# Reshaping a minibinder for a Wilnyevirus kinase

The target is a serine/threonine kinase from Wilnyevirus.

Target sequence: MIGNKTEASEILAAHKKGEIPAGWEYLGKGDFRYAYRSPTGVVYKIEKGRTGQSNRGEFERASELRISDAAKAANVYIPRVWLYTIRKTDVIAMEYVSGEYSSPLHSLDECDCGDRFNGTCATSQFLTLESKLGMRDITSRNAVFIPAQKRWALIDMGA

Starting binder: MSIEYPTVRVTPAEAAEILALLAAVQGDDPDDQEIRMNFEDPDLQGVAYLRRRRSRPDELEVRLRGSSSSSSPREELAALRRFLRRAAQ

Here is the predicted structure of the unmutated complex.
């Protein structure tokens, strides 16, 4: 199952107080959101200030990709997402994906990253994924390689 | 970028089942409930918008969009119900 409204409400309230409830794990923050993992293992993301509709946008983008032929053809995993609206605040619950992160993006002409995911550099694979999915800015911070499935998961599609 | 999902008619029995399954899966919520969710059934993935209004607590607004261009709204609703039944176990 992908989260529930009780957990979403709990983490939203705790976040506003600057607290982490018992059994929760703070996963960190990016440019637009904070991320937490619940006792049930679900990732919840809270938007920073007035950064726009990152959670609503991520739900829409992930949903569109998951039902598209493009994601199947690209052999990329799009995590399941549920969107909870608590009063006027959107909280996205996302499937947790365990896996490996790549080195940062770099010039392919100057590649010395040492990364070998399916035998090649992650940066070149991200460019291919961007082309196949019609996406931009797939980075080492928003993609996780799943070794058992030999494919990437996209874990941050918020803009 | 917003997704427009067609409305699917649900019978009172279907609405009651979905609401009971949602309560089992995510807990009771006595207020208006609104959820956007991905769902999976072996051969059909989909996106659902589910809304229960306080003014009509026995009714459920259901909008669905499935991964198959040939799936009917009834097939997509059946897939959603199977997904929720599995999740409630």
């Amino acid at each position: 199952m992908i989260g529930n409204k009780t957990e979403a409400s709990e983490i939203l309230a705790a976040h506003k107080k600057g607290e982490i409830p018992a059994g929760w794990e703070y996963l960190g923050k990016g440019d637009f959101r904070y991320a937490y993992r619940s006792p049930t293992g679900v990732v919840y993301k809270i938007e920073k200030g007035r950064t726009g509709q990152s959670n609503r946008g991520e739900f829409e983008r992930a949903s569109e990709l998951r039902i598209s032929d493009a994601a199947k053809a690209a052999n990329v995993y799009i995590p399941r997402v549920w969107l909870y609206t608590i009063r006027k605040t959107d909280v996205i619950a996302m499937e947790y994906v365990s896996g490996e992160y790549s080195s940062p993006l770099h010039s392919l002409d100057e590649c010395d990253c040492g990364d070998r995911f399916n035998g090649t550099c992650a940066t070149s694979q991200f460019l291919t994924l961007e082309s196949k999915l019609g996406m931009r800015d797939i980075t080492s911070r928003n993609a996780v390689f799943i070794p058992a499935q030999k494919r990437w998961a996209l874990i941050d599609m918020g803009a | 970028m917003s997704i427009e999902y067609p409305t699917v008619r649900v019978t009172p029995a279907e609405a009651a089942e979905i609401l009971a399954l949602l309560a089992a899966v995510q807990g009771d919520d006595p207020d208006d409930q609104e959820i956007r969710m991905n769902f999976e059934d072996p051969d059909l993935q989909g996106v659902a918008y589910l809304r229960r209004r306080r003014s009509r607590p026995d009714e459920l607004e259901v909008r669905l969009r499935g991964s198959s261009s040939s799936s009917s709204p009834r097939e997509e609703l059946a897939a959603l119900r199977r997904f929720l039944r599995r999740a409630a176990q």

Every structure and binding outcome here is a computational prediction, with no assay behind it.

## The target's helical face and Trp82

With I3K and G46M, would the binder hold on more firmly?

Prediction: No, less firmly. The binder's loop residue Ile3 rests against the target's Glu60 and Glu64, while Gly46 grazes the target's Ile67. Lysine might suit those acids, but methionine may crowd the site. The variant cannot be placed reliably, so the cause is uncertain.

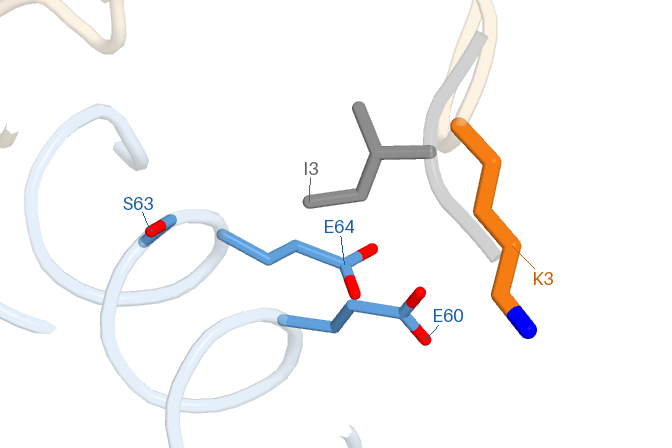
I3K near the target's Glu60, Ser63 and Glu64 in the earlier pose, with old side chains gray, new ones orange and target residues blue. Here and below, any dashes link polar atoms that lie close in one sampled model; the text follows the consensus of the predictions, so the two can differ.

In which direction do E40D, Q45E and F83N push binding?

Prediction: Downward. The binder's strand residues Glu40 and Gln45 meet the target's Arg66 through a salt bridge and a hydrogen bond, and its helical Phe83 leans on the target's Trp82. No dependable pose emerges. Aspartate may fall short, and asparagine gives up an aromatic surface.

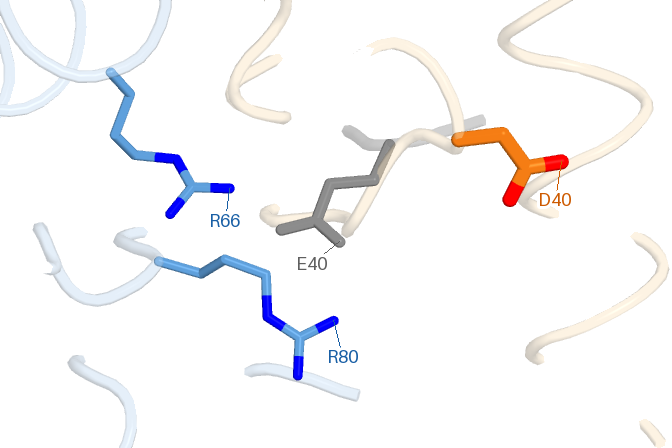
E40D in the earlier pose, with the target's Arg66 and Arg80.

What is the verdict on Y5W and M37W: tighter, looser or the same?

Prediction: Looser. The binder's Tyr5 only brushes the target's Phe59 and Ser63, while Met37 lies against the target's Trp82. Two tryptophans may be too bulky, though the model offers no trustworthy arrangement to check.

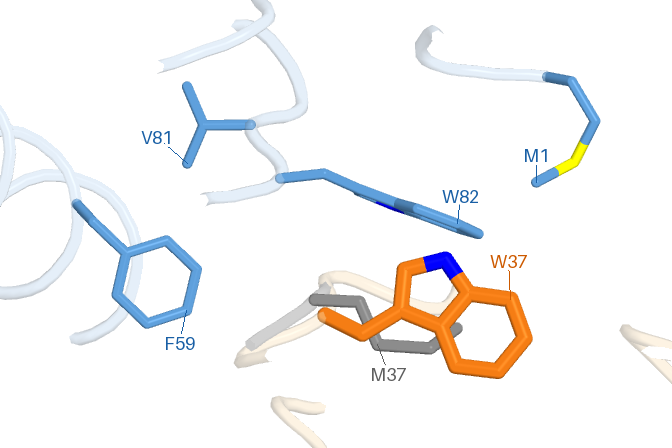
M37W in the earlier pose, with the target's Phe59, Val81 and Trp82.

If only improved binding counts, does a design with I3H and Q26L qualify?

Prediction: It doesn't; binding goes down. Histidine makes binder position 3 more polar, and leucine replaces the first-helix amide that touches the target's Asn4. The pose is too uncertain to assign blame.

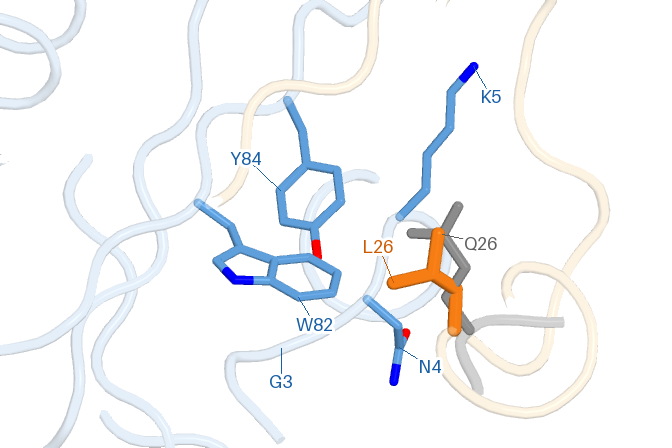
Q26L in the earlier pose, with the target's Asn4, Lys5 and Tyr84.

Do E40A, Q45R and V47A improve the fit?

Prediction: No, binding worsens, and the binder has no clear placement. Alanine cannot form Glu40's salt bridge to the target's Arg66, and offers less than Val47 to cover the target's Phe59, Ser63 and Ile67. These likely losses obscure any effect of the new arginine.

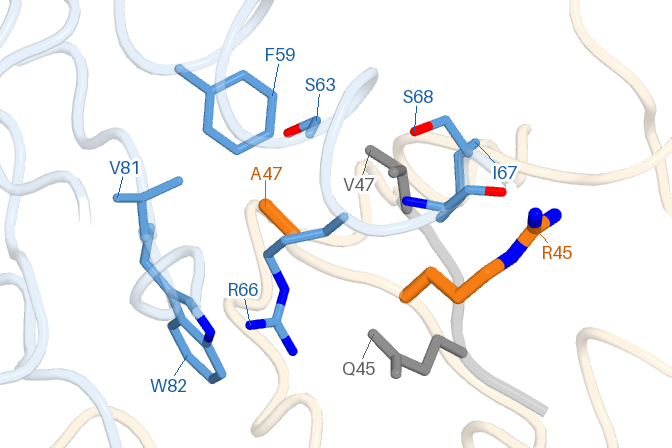
V47A and Q45R in the earlier pose, with the target's Phe59, Arg66 and Ile67.

Would S67A and F83L give a firmer grip?

Prediction: No, a weaker one. The binder's Ser67 touches the target's Ile67, and its Phe83 meets the target's Trp82. Leucine may be a poor stand-in for a flat ring, but the modelled complex is too doubtful to say.

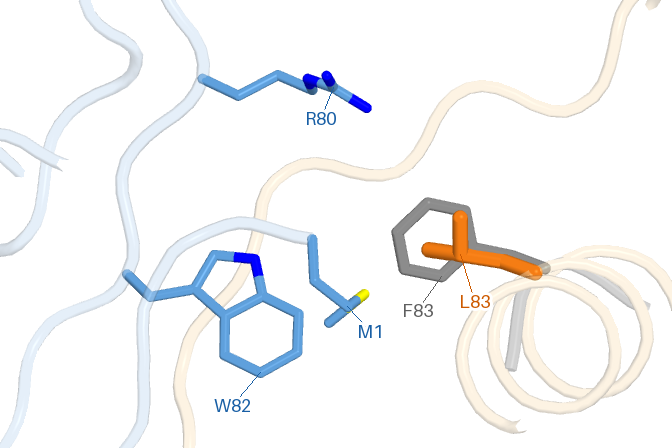
F83L in the earlier pose, with the target's Met1 and Trp82.

Which way do I3L, R36F and Q45R move binding?

Prediction: Upward. Arg36, on the binder's first strand, sits close to the target's like-charged Arg56. Phenylalanine removes that pairing while keeping contact with the target's Phe59 and Leu83, including the backbone hydrogen bond to Leu83. The binder's Leu3 now touches the target's Phe59 in place of Glu64, and Arg45 hydrogen-bonds to the backbone of the target's Arg66. The binder's Gln26 also gains a hydrogen bond to the target's Tyr84.

Relieving repulsion is a plausible explanation, although no substitution is tested alone. All three carry forward in the best design so far.

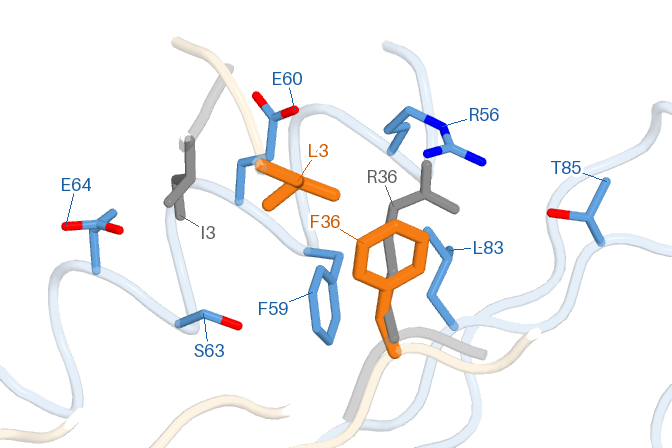
R36F and I3L with the target's Arg56, Phe59, Glu60 and Leu83.

## The target's strand and neighboring surfaces

Is binding tighter, looser or the same with Q26R and E75R?

Prediction: Much tighter. The binder's Gln26 touches the target's Asn4 and Tyr84, whereas Arg26 stretches along Trp82, Leu83 and Tyr84 and makes a backbone hydrogen bond with Thr85. Its long side chain seems to suit this aromatic strand despite the target's nearby Arg56. Arg75, in the binder's second helix, makes no lasting contact, though an indirect effect is possible.

The binder also shifts. Its Phe36 leaves the target's Leu83 and lies along the helix, while its Tyr5, Leu22 and Asp29 reach the target's Glu64, Trp82 and Lys88, respectively. Both substitutions join the best design so far.

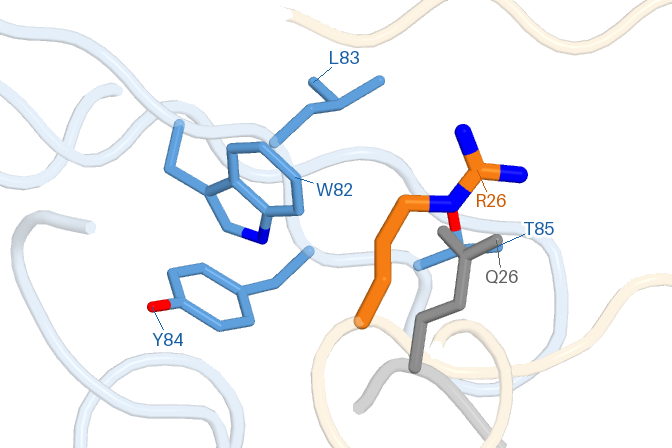
Q26R with the target's Trp82, Leu83, Tyr84 and Thr85, the old binder overlaid on the new pose.

Does a design with Y5F and A87G earn a place on binding alone?

Prediction: It doesn't; binding drops sharply. Phenylalanine lacks Tyr5's hydroxyl, and the hydrogen bond to the target's Glu64 disappears. Glycine, which can destabilize helices, keeps little of Ala87's contact with the target's Met1. The binder moves, and despite new contacts elsewhere, its Arg26 loses the target's Leu83 and Thr85.

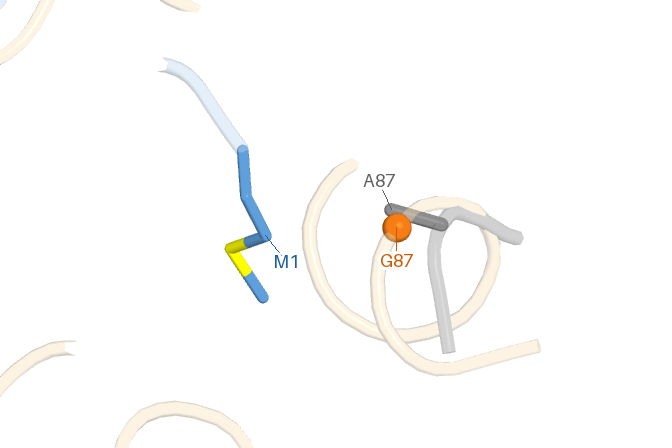
A87G with the target's Met1, the old binder overlaid on the new pose.

Do V25F, D32P and F36Y make the surfaces more complementary?

Prediction: No, binding is much worse, with no credible pose. Proline cannot make Asp32's salt bridge to the target's Arg56. The other substitutions enlarge Val25, against the target's Met1, and Phe36, against its helix from Phe59 to Glu64, so crowding may contribute.

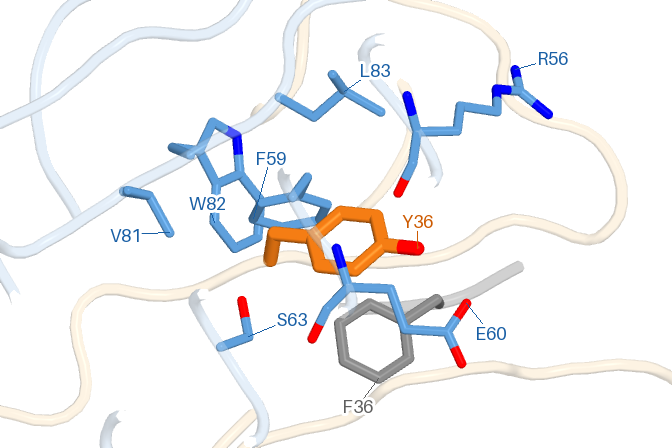
F36Y in the earlier pose, with the target's Phe59, Glu60 and Ser63.

Would the binder hold more firmly with Y5A, D31L and F83I?

Prediction: No, far less firmly. The new side chains cannot supply Tyr5's hydrogen bond to the target's Glu64, Asp31's salt bridge to its Lys88, or Phe83's ring against its Met1 and Trp82. Any of these could matter, and the binder's position is unresolved.

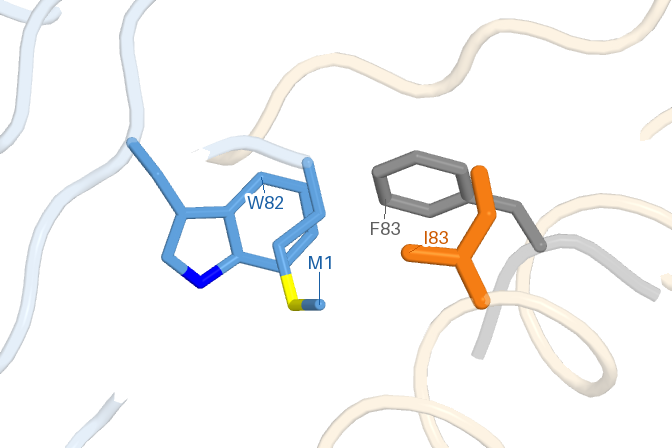
F83I with the target's Met1 and Trp82.

Where do V25I and D29Q take binding?

Prediction: Downward. Isoleucine keeps Val25's contact with the target's Met1, but neutral glutamine loses Asp29's salt bridge to the target's Lys88. The binder's Leu22 and Arg26 also slip off the target's Trp82 and Leu83, respectively. The missing charge looks the likelier cause.

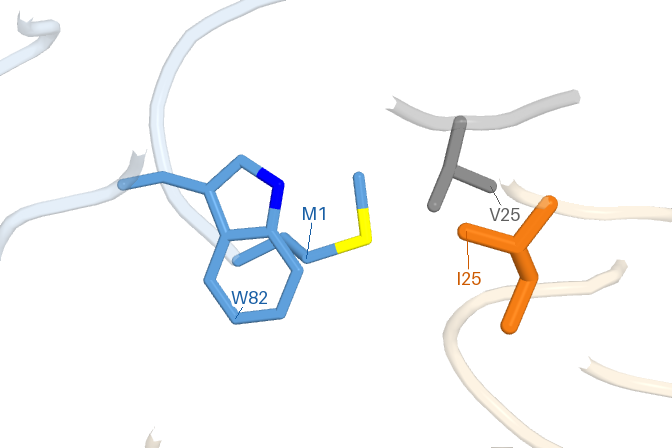
V25I with the target's Met1 and Trp82.

Tighter, looser or the same with V25Q, F36Y and N38Y?

Prediction: Much looser. The binder's Gln25 still reaches the target's Met1. Its Tyr36 gains a hydrogen bond to the target's Glu64, and Tyr38 keeps one to Val81's backbone, but both leave Phe59. Asn38's hydrogen bond to the target's Ser63 and contact with Trp82 also vanish. The larger side chains may fit this central patch poorly.

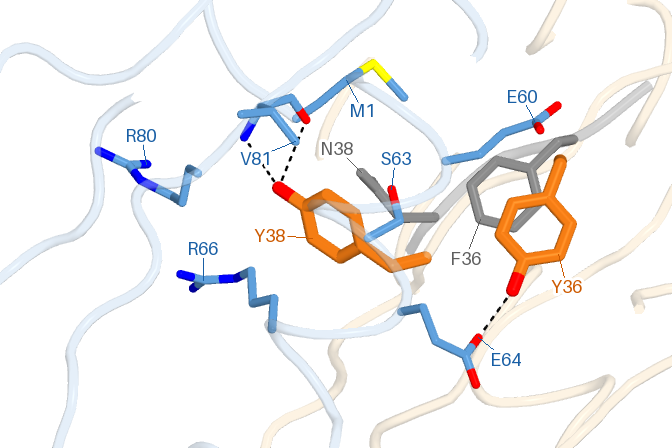
N38Y and F36Y with the target's Glu60, Ser63, Glu64, Arg66 and Val81.

## Around the target's Arg66, Phe59 and Met1

If binding must improve, do G27Q and E40T make the cut?

Prediction: They don't; binding falls steeply and the pose is unreliable. The binder's Gly27 skims the target's Lys5 and Thr85 from a loop that may need its flexibility. Threonine lacks the charge and reach with which Glu40 pairs with the target's Arg66 and touches Arg80.

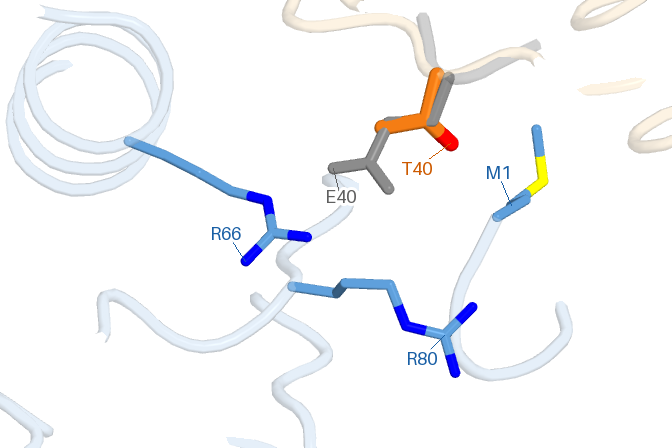
E40T in the earlier pose, with the target's Arg66 and Arg80.

Do L22F and E40P improve the match to the target?

Prediction: No, binding worsens greatly, with no convincing placement. Phenylalanine adds bulk where the binder's Leu22 meets the target's Trp82. Proline removes the acid facing the target's Arg66 and may distort the binder's strand.

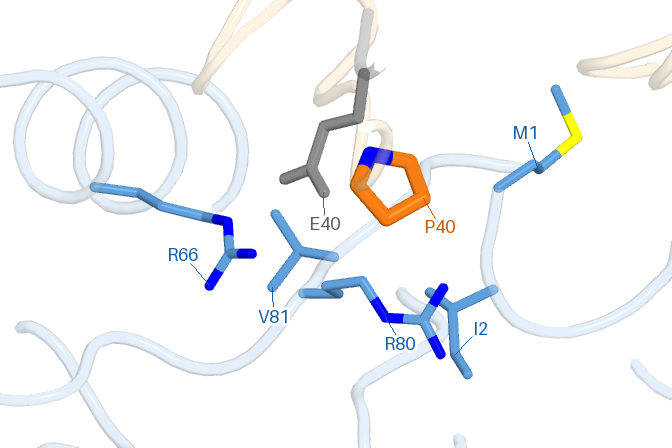
E40P in the earlier pose, with the target's Arg66 and Arg80.

Would R26V and F36S strengthen the hold?

Prediction: No, they weaken it greatly. Of Arg26's contacts along the target's strand, valine keeps only Trp82. Serine keeps only Phe59 from Phe36's contacts with the target's helix. The binder shifts, regaining a backbone hydrogen bond to the target's Leu83 but losing its salt bridges to Lys88. Both replacements appear too small.

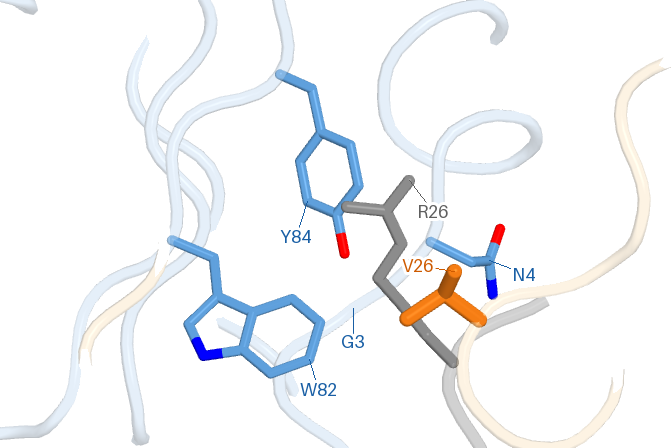
R26V with the target's Trp82 and Tyr84, the old binder overlaid on the new pose.

In which direction do D29Q and F36N send binding?

Prediction: Far downward, and no pose is well supported. D29Q again removes an acid facing the target's Lys88. The drop exceeds the one with V25I, suggesting that small, polar asparagine poorly replaces the binder's ring against the target's Phe59.

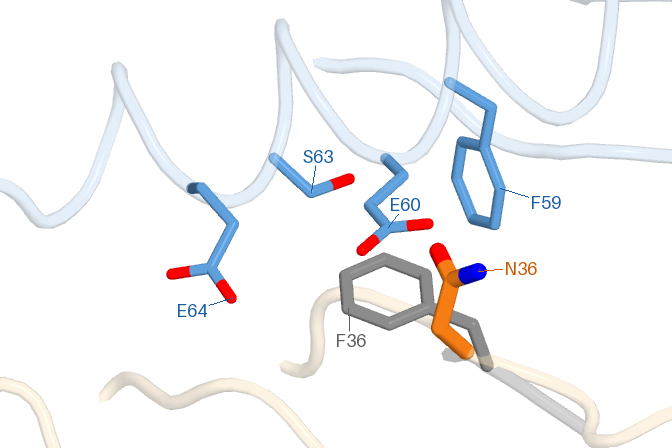
F36N in the earlier pose, with the target's Phe59, Glu60, Ser63 and Glu64.

What is the verdict on G46E, F83Y and A87I?

Prediction: Much looser. All three add bulk: at the binder's Gly46 near the target's Ile67, and at its Phe83 and Ala87 against the target's Met1. Crowding is plausible, but no sound pose confirms it.

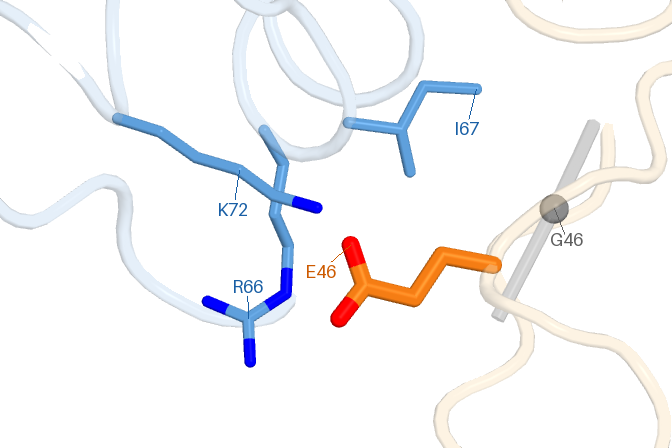
G46E with the target's Arg66, Ile67 and Lys72.

## What this target wants

The best design overall carries I3L, Q26R, R36F, Q45R and E75R. It is predicted to bind far better than the starting binder, with a confidently modelled interface.

Final binder: MSLEYPTVRVTPAEAAEILALLAAVRGDDPDDQEIFMNFEDPDLRGVAYLRRRRSRPDELEVRLRGSSSSSSPRRELAALRRFLRRAAQ

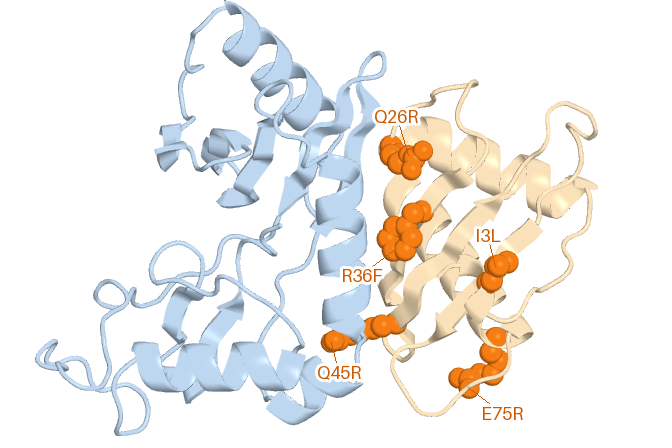
The whole final complex, with the target pale blue, the binder pale orange and side chains that differ from the start as orange spheres.

The predictions favor a long side chain, here arginine, at binder position 26 along the target's Trp82 to Tyr84, and phenylalanine at 36 against its Phe59 helix. The binder's compact, polar Asn38 links the target's Ser63 and Val81. Nonpolar binder residues Leu22, Val25, Met37, Phe83 and Ala87 cover the target's Trp82 and Met1, while Val47 meets its Ile67.

Around that core, the models favor binder acids facing the target's basic residues: Asp29 and Asp31 for Lys88, Asp32 for Arg56, and Glu40 for Arg66. They also favor keeping tyrosine at 5 to hydrogen-bond with the target's Glu64.

The computed results argue against removing those acids, shrinking 26 and 36, placing tyrosine at 36 or 38, replacing Phe83 or enlarging Gly46. Since every design changes several residues, these preferences remain inferences.